Editing a minibinder against a DUF7793 domain-containing protein

The target is a DUF7793 domain-containing protein from Saprospira.

Target sequence: MQAKNYQKERIELASCTIYWSYNSAILEQVIHEHYTVQIEDAKEIDQTIARMAVARGQAVYHLADIRQIKGGTVEARRKFSADFPSCVRAVALLVSGAVSRLLGNFLIQLSHADIPIQLFVDREEAIDWLLEQKSKQQ

Starting binder: LEEVAEEIKRILKEGSPDLLDQIDELLEQRIAETDDEEERRELQHMLWPVDIFLPEDVVQELVEEARRARRQ

Modelled complex:
């Protein structure tokens, strides 16, 4: 019965698709190809994540797939660097191999985030890392 | 792409108060100049991780570090 409806925890926004995966331990976000991200999208995304967390009564281990992101205003990009919702306990960013290779270590060394944040090229490594963060925080 | 990444690192180390604008201008110029679709995709992609990891407090710390380094 529930197996037929496992897709119901998928939220479709203009900017992205957000859904629970991996036994609902991971909240995945995939930015839509060709969408130009606006500042209002950041607020909508944060509110959606918070609502999904409340509905399940769970913390969020966030997998953000930004590999297809190709547009956005300066204001929108900088808004995404602001605050994470309090329900978010770790963030894995899926980025290109070139970004990871050329800038990854430099950018991570600059980070002041209060929660763990890491760059990945491989989705399965990102998932493993997020599950490790969940294990450590319990 | 390697040359662009090294220039981004140089801009960050210089620590001018407008460093984010300088990085945006660099990337937008190179995006406009390239005819290589793969290179354009990678350059466009760089804009987002840079902004995500450089919130205002990090930028201010870089500016202050550069200011201290310029004093003897």
């Amino acid at each position: 019965m529930q197996a037929k409806n496992y897709q119901k925890e998928r939220i479709e926004l203009a900017s992205c698709t957000i859904y629970w995966s991996y036994n609902s331990a991971i909240l995945e976000q995939v930015i839509h190809e060709h969408y130009t991200v606006q500042i209002e999208d950041a607020k909508e995304i944060d509110q959606t994540i918070a609502r999904m967390a409340v509905a399940r009564g769970q913390a969020v281990y966030h997998l953000a797939d930004i590999r297809q992101i190709k547009g956005g205003t300066v204001e929108a990009r900088r808004k995404f660097s602001a605050d994470f919702p309090s329900c978010v306990r770790a963030v894995a960013l899926l980025v290109s191999g070139a970004v990871s290779r050329l800038l990854g270590n430099f950018l991570i060394q600059l980070s002041h985030a209060d929660i763990p944040i890491q760059l990945f090229v491989d989705r399965e490594e990102a998932i493993d890392w997020l599950l490790e963060q969940k294990s450590k925080q319990q | 792409l390697e040359e662009v990444a090294e220039e981004i690192k140089r801009i960050l180390k210089e620590g001018s108060p407008d460093l984010l604008d300088q990085i945006d201008e660099l990337l937008e110029q190179r995006i406009a100049e390239t005819d290589d679709e793969e290179e354009r995709r990678e350059l466009q992609h760089m804009l987002w991780p840079v902004d995500i990891f450089l919130p205002e407090d990090v930028v201010q710390e870089l500016v202050e570090e550069a200011r201290r380094a310029r004093r003897q």

All structures and outcomes here come from computed predictions, not from measurements.

1. The first mutant carries the binder edits I8V, E42D and D51R, and it comes out about level with the start, which remains the current lead. V8 only grazes the target's L103, and D42 loses the hydrogen bond to target S96. R51 gives up salt bridges to the target's R77 and R78 and sets a positive charge beside R77. Binder L1 gains contact with target L102, but the contacts do not really explain why the losses cost so little.

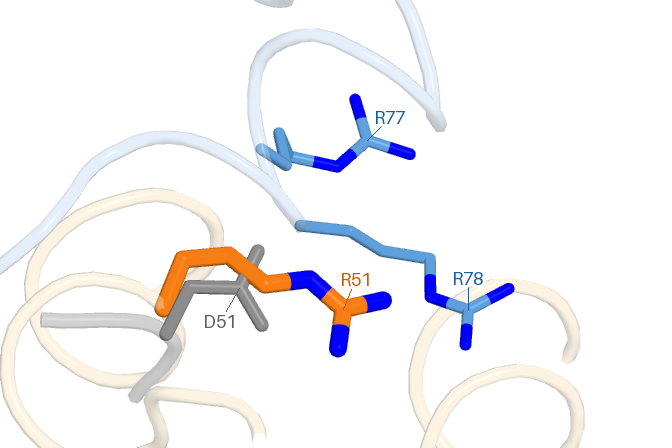
D51R is shown beside target R77 and R78, with the old side chain in gray, the new one in orange and the target's residues in blue. Only one of the repeated predictions is pictured each time, with dashes for its possible hydrogen bonds; the text follows the consensus of the predictions, so the two can differ.

2. With L12I, Q29R and W48F, the mutant outperforms the start in silico and becomes the current lead. In helix 1, I12 keeps the target's F106 and also reaches L110. In helix 3, F48 stays against target I69, R77 and F80, though it lets go of V37 and G71. R29 has no lasting partner. A better hydrophobic fit is a reasonable inference, but no single edit can take the credit.

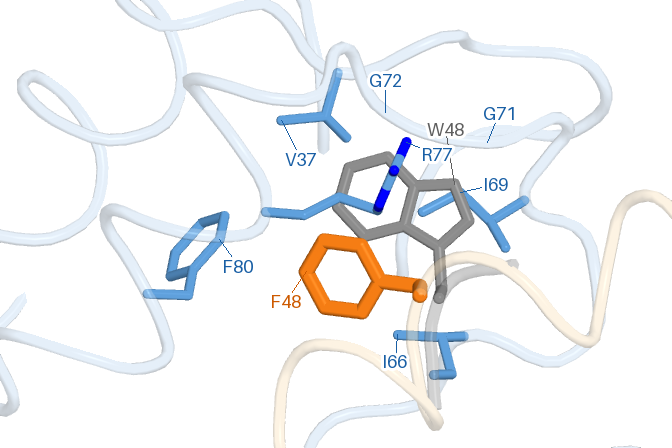
W48F appears among target residues including V37, I69, R77 and F80.

3. F48E, F53Y and L62H together are strongly disfavored by the calculation, which can no longer place the binder reliably. Glutamate puts a charge where a ring lay against target I69 and F80, while tyrosine adds a hydroxyl near target L93, L107, I117 and L119. Burying either polar group could be costly. Binder L62 has no consistent contact to lose.

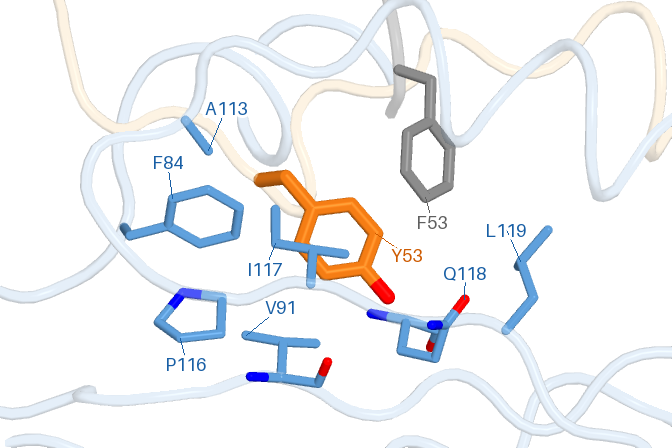
F53Y is laid onto the earlier design's pose, near target F84, I117 and L119.

4. The pair L20E and L54V is predicted to be very damaging, and no dependable complex emerges. In the current lead, L20 rests on the target's R78, and the loop residue L54 on the target's L110. Glutamate might seem a natural partner for arginine, but any attraction fails to rescue this mutant. The shorter, branched valine may suit the loop poorly.

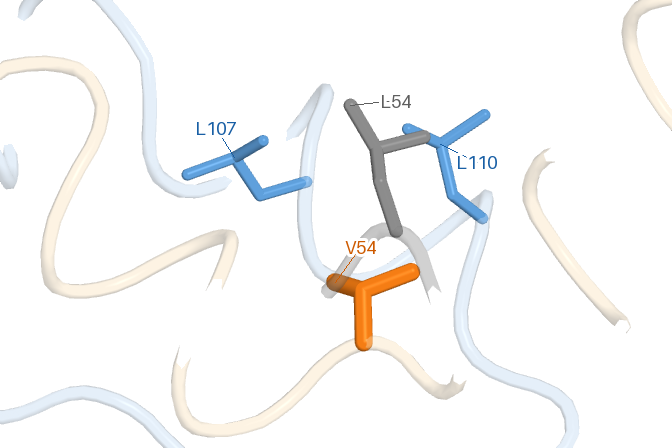
L54V is overlaid on the earlier pose beside target L107 and L110.

5. Next come F53H and V58T, which underperform by a wide margin in silico and leave the binding mode uncertain. Binder F53 normally sits among the target's L107, I108, I117 and L119, and binder V58 leans on target H112. Both replacements are more polar, so weaker hydrophobic packing is plausible, though their effects cannot be separated.

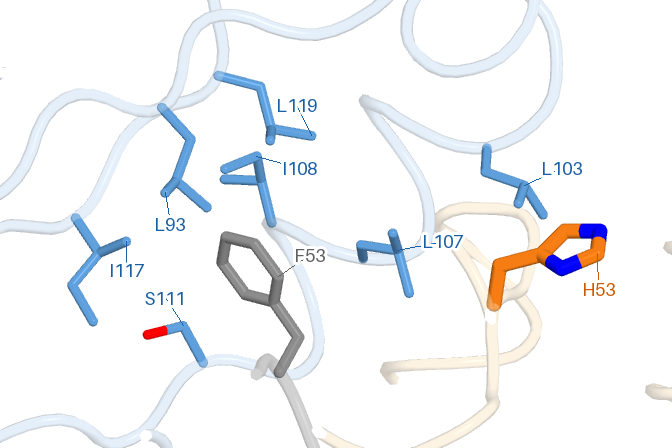
F53H is placed on the earlier pose among target L93, L107, I117 and L119.

6. Combining A5S, E42P and L47A is expected to hurt badly. The mutant has no trustworthy placement, so we reason from the current lead, where A5 meets target L102 and L103, E42 hydrogen-bonds to target S96, and L47 lies along target R77. Serine adds polarity, alanine removes packing surface, and proline may distort helix 3, which carries much of the interface.

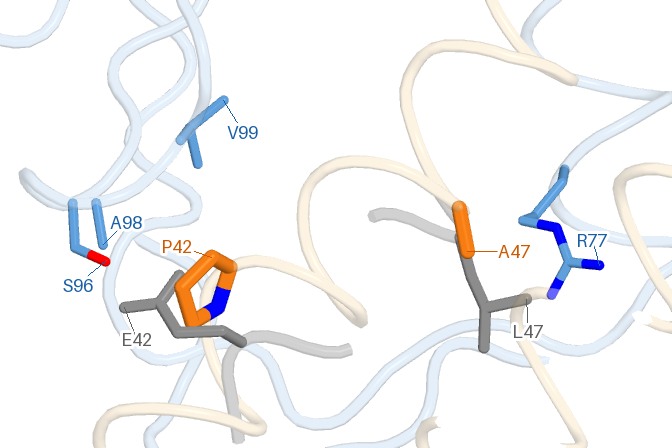
E42P and L47A are shown with target R77, S96, A98 and V99.

7. L20I and D51E are predicted to be tolerated, with no real change, and are not carried forward. E51 keeps the salt bridge to the target's R77, suggesting that either acid can serve here. I20 leaves target R78 and just brushes R77.

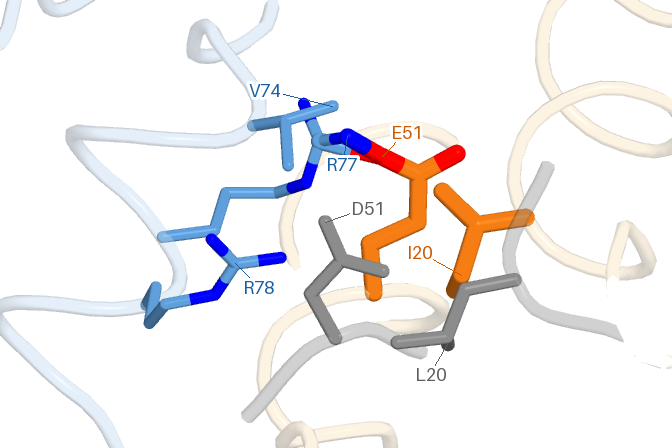
D51E and L20I appear beside target V74, R77 and R78.

8. The calculation disfavors the mutant with L1I, A5V and E61L. I1 makes no lasting contact, and V5 only skims target L103, where alanine nestled against both L102 and L103. Binder E2 loses its salt bridge to target R101, and binder K9 its hydrogen bond to the target's L102 backbone, as if valine's bulk displaces helix 1. In helix 4, L61 cannot keep the hydrogen bond to target H112, which may also contribute.

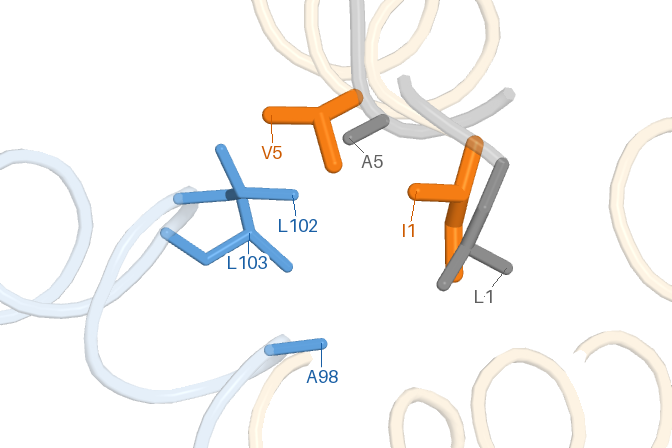
A5V and L1I are drawn with target A98, L102 and L103.

9. A mutant bearing I12L, E42D and D51A underperforms the current lead in silico. L12 retains target F106, but both it and binder L54 lose target L110. D42 drops the hydrogen bond to target S96, and A51 still touches target R77 but cannot pair with its charge. Mutant 1 absorbs similar polar losses, so the thinner cover on L110 may matter, alone or in combination.

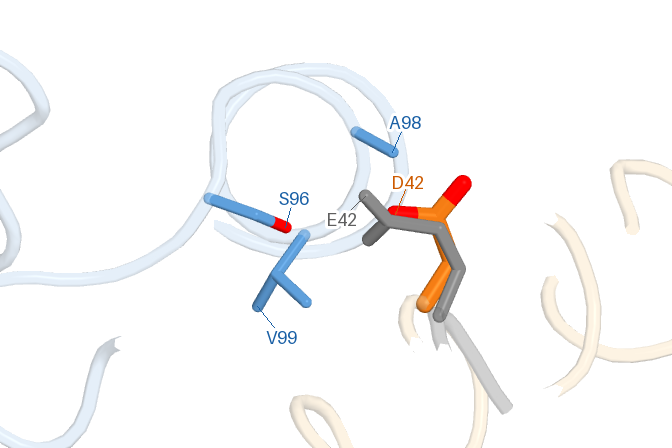
E42D is shown next to target S96, A98 and V99.

10. D24E with H45Q makes little predicted difference, and the current lead stays. E24 preserves the salt bridges to target R77 and R78 and adds contact with V74. Q45 hydrogen-bonds to the target backbone at R67 and S96, where histidine used R67 and I69. Each replacement seems able to do its predecessor's job.

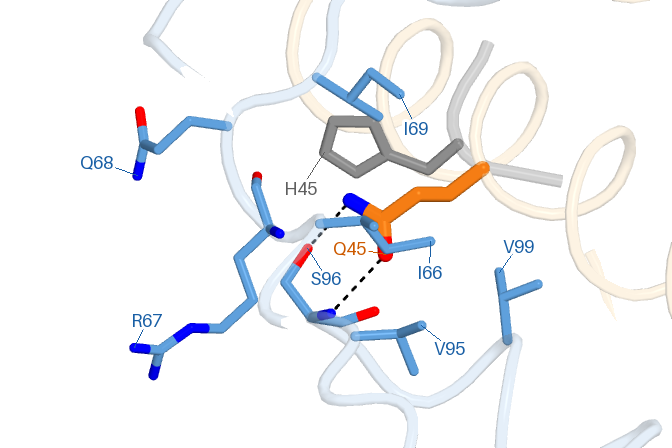
H45Q appears among target residues including R67, I69 and S96.

11. K9G, F53Y and E61A are heavily disfavored by the calculation, which finds no convincing arrangement for the complex. Glycine removes a side chain that hydrogen-bonds to the target's L102 backbone and lies over L103 and F106, and it may loosen helix 1. Alanine cannot make glutamate's hydrogen bond to target H112. F53Y again accompanies a large loss, but again with other edits.

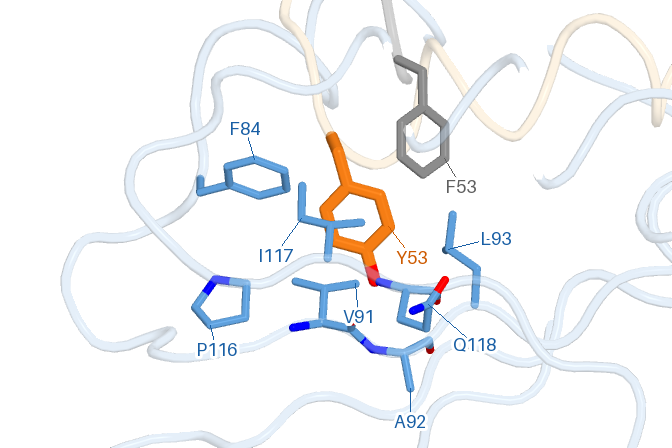
F53Y is superimposed on the earlier pose near target F84, L93 and I117.

12. L20K and E42D are predicted to be advantageous, and this mutant becomes the current lead. K20 lies against the target's R78 despite their like charges, while D42 keeps target A98 but loses the hydrogen bond to S96. Binder D51 gains a salt bridge to target R78, and binder L54 and P55 lose target L110 and S81, respectively. The added salt bridge may help, but these mixed changes do not clearly explain the gain.

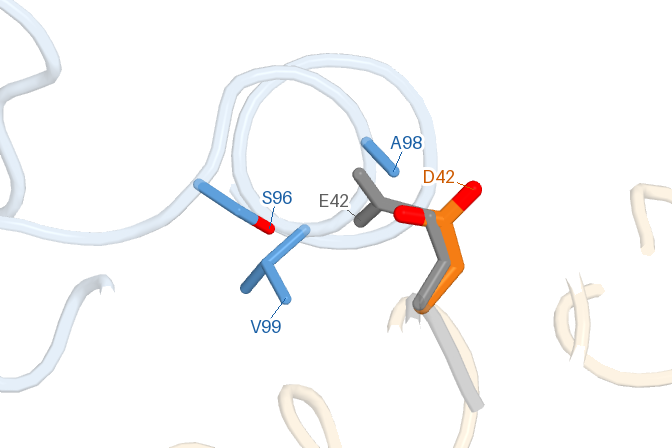
E42D is drawn alongside target S96, A98 and V99.

13. The edits I12Q, K20I and M46R are expected to hurt severely, and the binder's position becomes unresolved. In the current lead, I12 covers target F106 and L110, and M46 touches target L103. Glutamine and arginine probably suit that oily helix face poorly. I20 removes a like charge near target R78, but any benefit is outweighed.

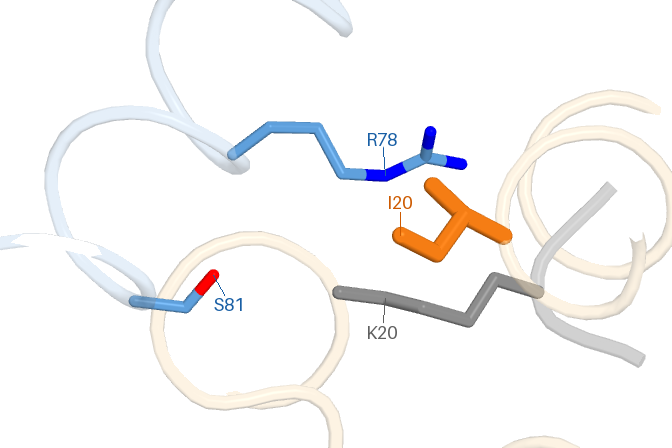
K20I is laid onto the earlier pose beside target R78 and S81.

14. With D42E, F53M and V58A, the design underperforms in silico. E42 restores the hydrogen bond to target S96, but A58 no longer reaches target H112. M53 remains among the target's L107, I117 and L119, gaining I108 while losing L93 and S111. The altered packing at binder positions 53 and 58 may cost more than the hydrogen bond returns.

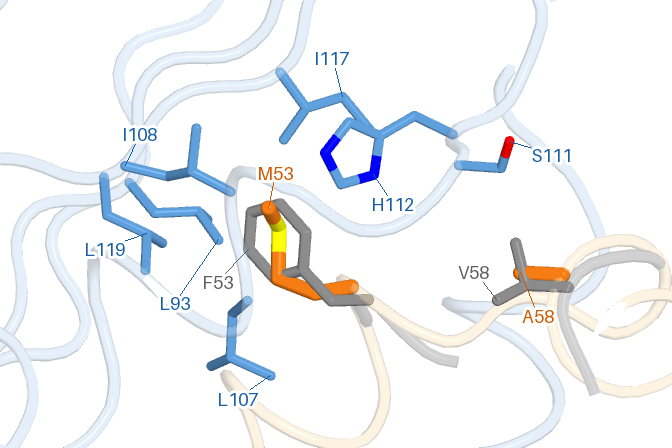
F53M and V58A are shown with target residues including L93, L107, H112 and I117.

15. E2M, K13R and K20R prove roughly neutral in the calculation and are not kept. M2 forfeits the salt bridge to target R101, R13 makes only slight contact with target F106, and R20 keeps a positive charge beside target R78. Binder D51 loses its bridge to R78, while binder I8 gains target L103. The lost contacts appear dispensable in this setting.

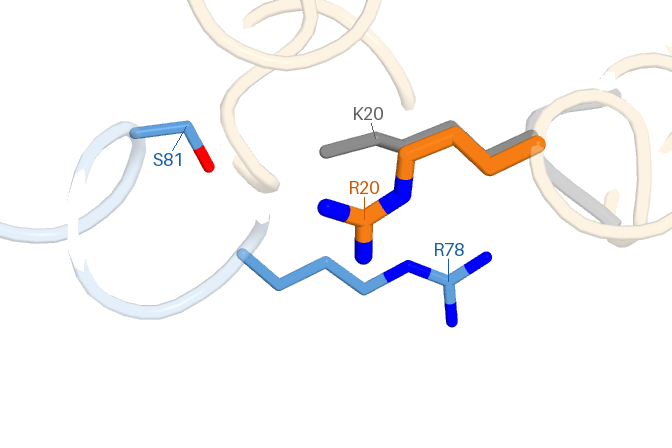
K20R appears next to target R78 and S81.

16. The combination of I12L, K20I and F53L is predicted to be highly damaging. L12 again loses target L110, although binder L54 picks it up. I20 scarcely meets target R78, and binder D24 and D51 both lose their salt bridges to that arginine. L53 retains most of phenylalanine's neighbours but may fill the space less well. Both the packing and the lost charge pairs could contribute.

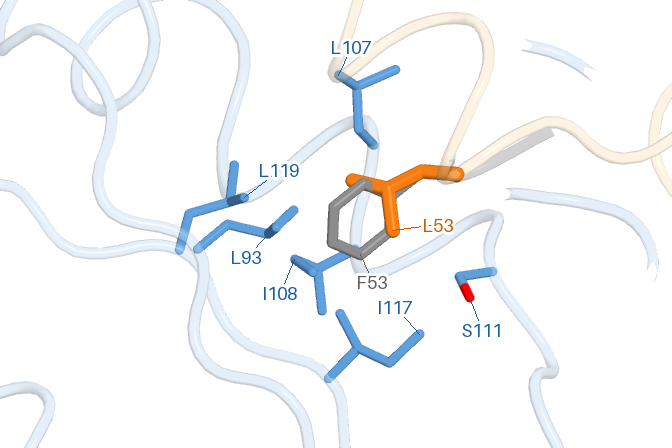
F53L is drawn among target L93, L107, I108, I117 and L119.

17. P49A, I52M and D57E are strongly favored by the calculation, and all three pass into the current lead. A49 touches target L119 in place of I66, V95 and V99, and removing proline may let helix 3 form more regularly. The longer, flexible M52 trades target L93 for S81, F84 and I117. Nearby, binder D42 now hydrogen-bonds to target S96, and binder Q44 meets target G71. E57 sits near the like-charged target D114, so a reseated helix 3 is the likelier explanation, though no edit is tested alone.

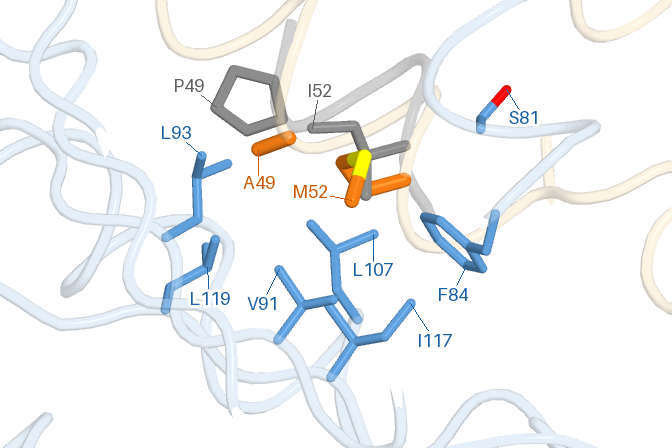
I52M and P49A are shown with target residues including S81, F84, I117 and L119.

18. E6A, F53H and E56P are predicted to be tolerated, without a gain, so the current lead is unchanged. A6 has no steady partner, and P56 only brushes target A82. H53 keeps target L107, I117 and L119, while binder E2 and R41 gain salt bridges to target R101 and E33, respectively, and binder D51 loses its bridge to target R78. Compare mutant 5: histidine can fit at position 53, apparently depending on the surrounding edits.

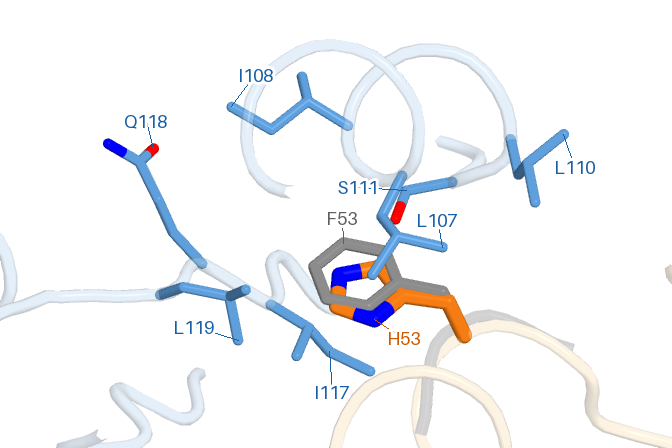
F53H appears among target residues including L107, I108, I117 and L119.

The best design overall is mutant 17, which far outperforms the start in silico and has a confidently predicted interface. It carries L12I, L20K, Q29R, E42D, W48F, P49A, I52M and D57E.

Final binder: LEEVAEEIKRIIKEGSPDLKDQIDELLERRIAETDDEEERRDLQHMLFAVDMFLPEEVVQELVEEARRARRQ

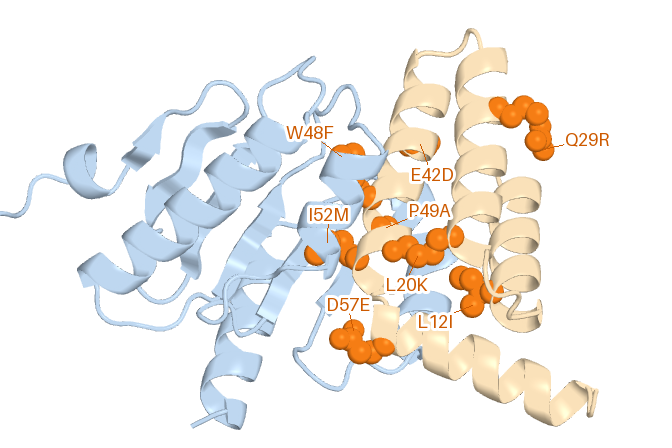
The whole final complex is shown with the target in pale blue, the binder in pale orange and the side chains that differ from the start as orange spheres.

So what does this target want? The predictions favor a hydrophobic core on binder helix 3: phenylalanine at 48 against target I69 and F80, alanine at 49 against target L119, methionine at 52 reaching target F84, and a ring at 53 among target L107, I117 and L119. Phenylalanine is the dependable choice at 53, with histidine tolerated in one setting. The target's L102, L103, F106 and L110 form a second oily surface, covered in the favored designs by the binder's small A5, nonpolar I12 and M46, and long K9.

Around that core, the predictions favor acids at binder positions 24 and 51 facing target R77 and R78, although 51 shows some latitude. The favored designs also keep a hydrogen-bonding side chain at 45 for the target backbone and valine at 58 against target H112. They weigh against combinations that put polar or charged groups at binder positions 12, 46 or 48, extra bulk at 5, glycine at 9, proline at 42, or tyrosine, leucine or methionine at 53. Because every mutant combines edits, each of these preferences remains an inference.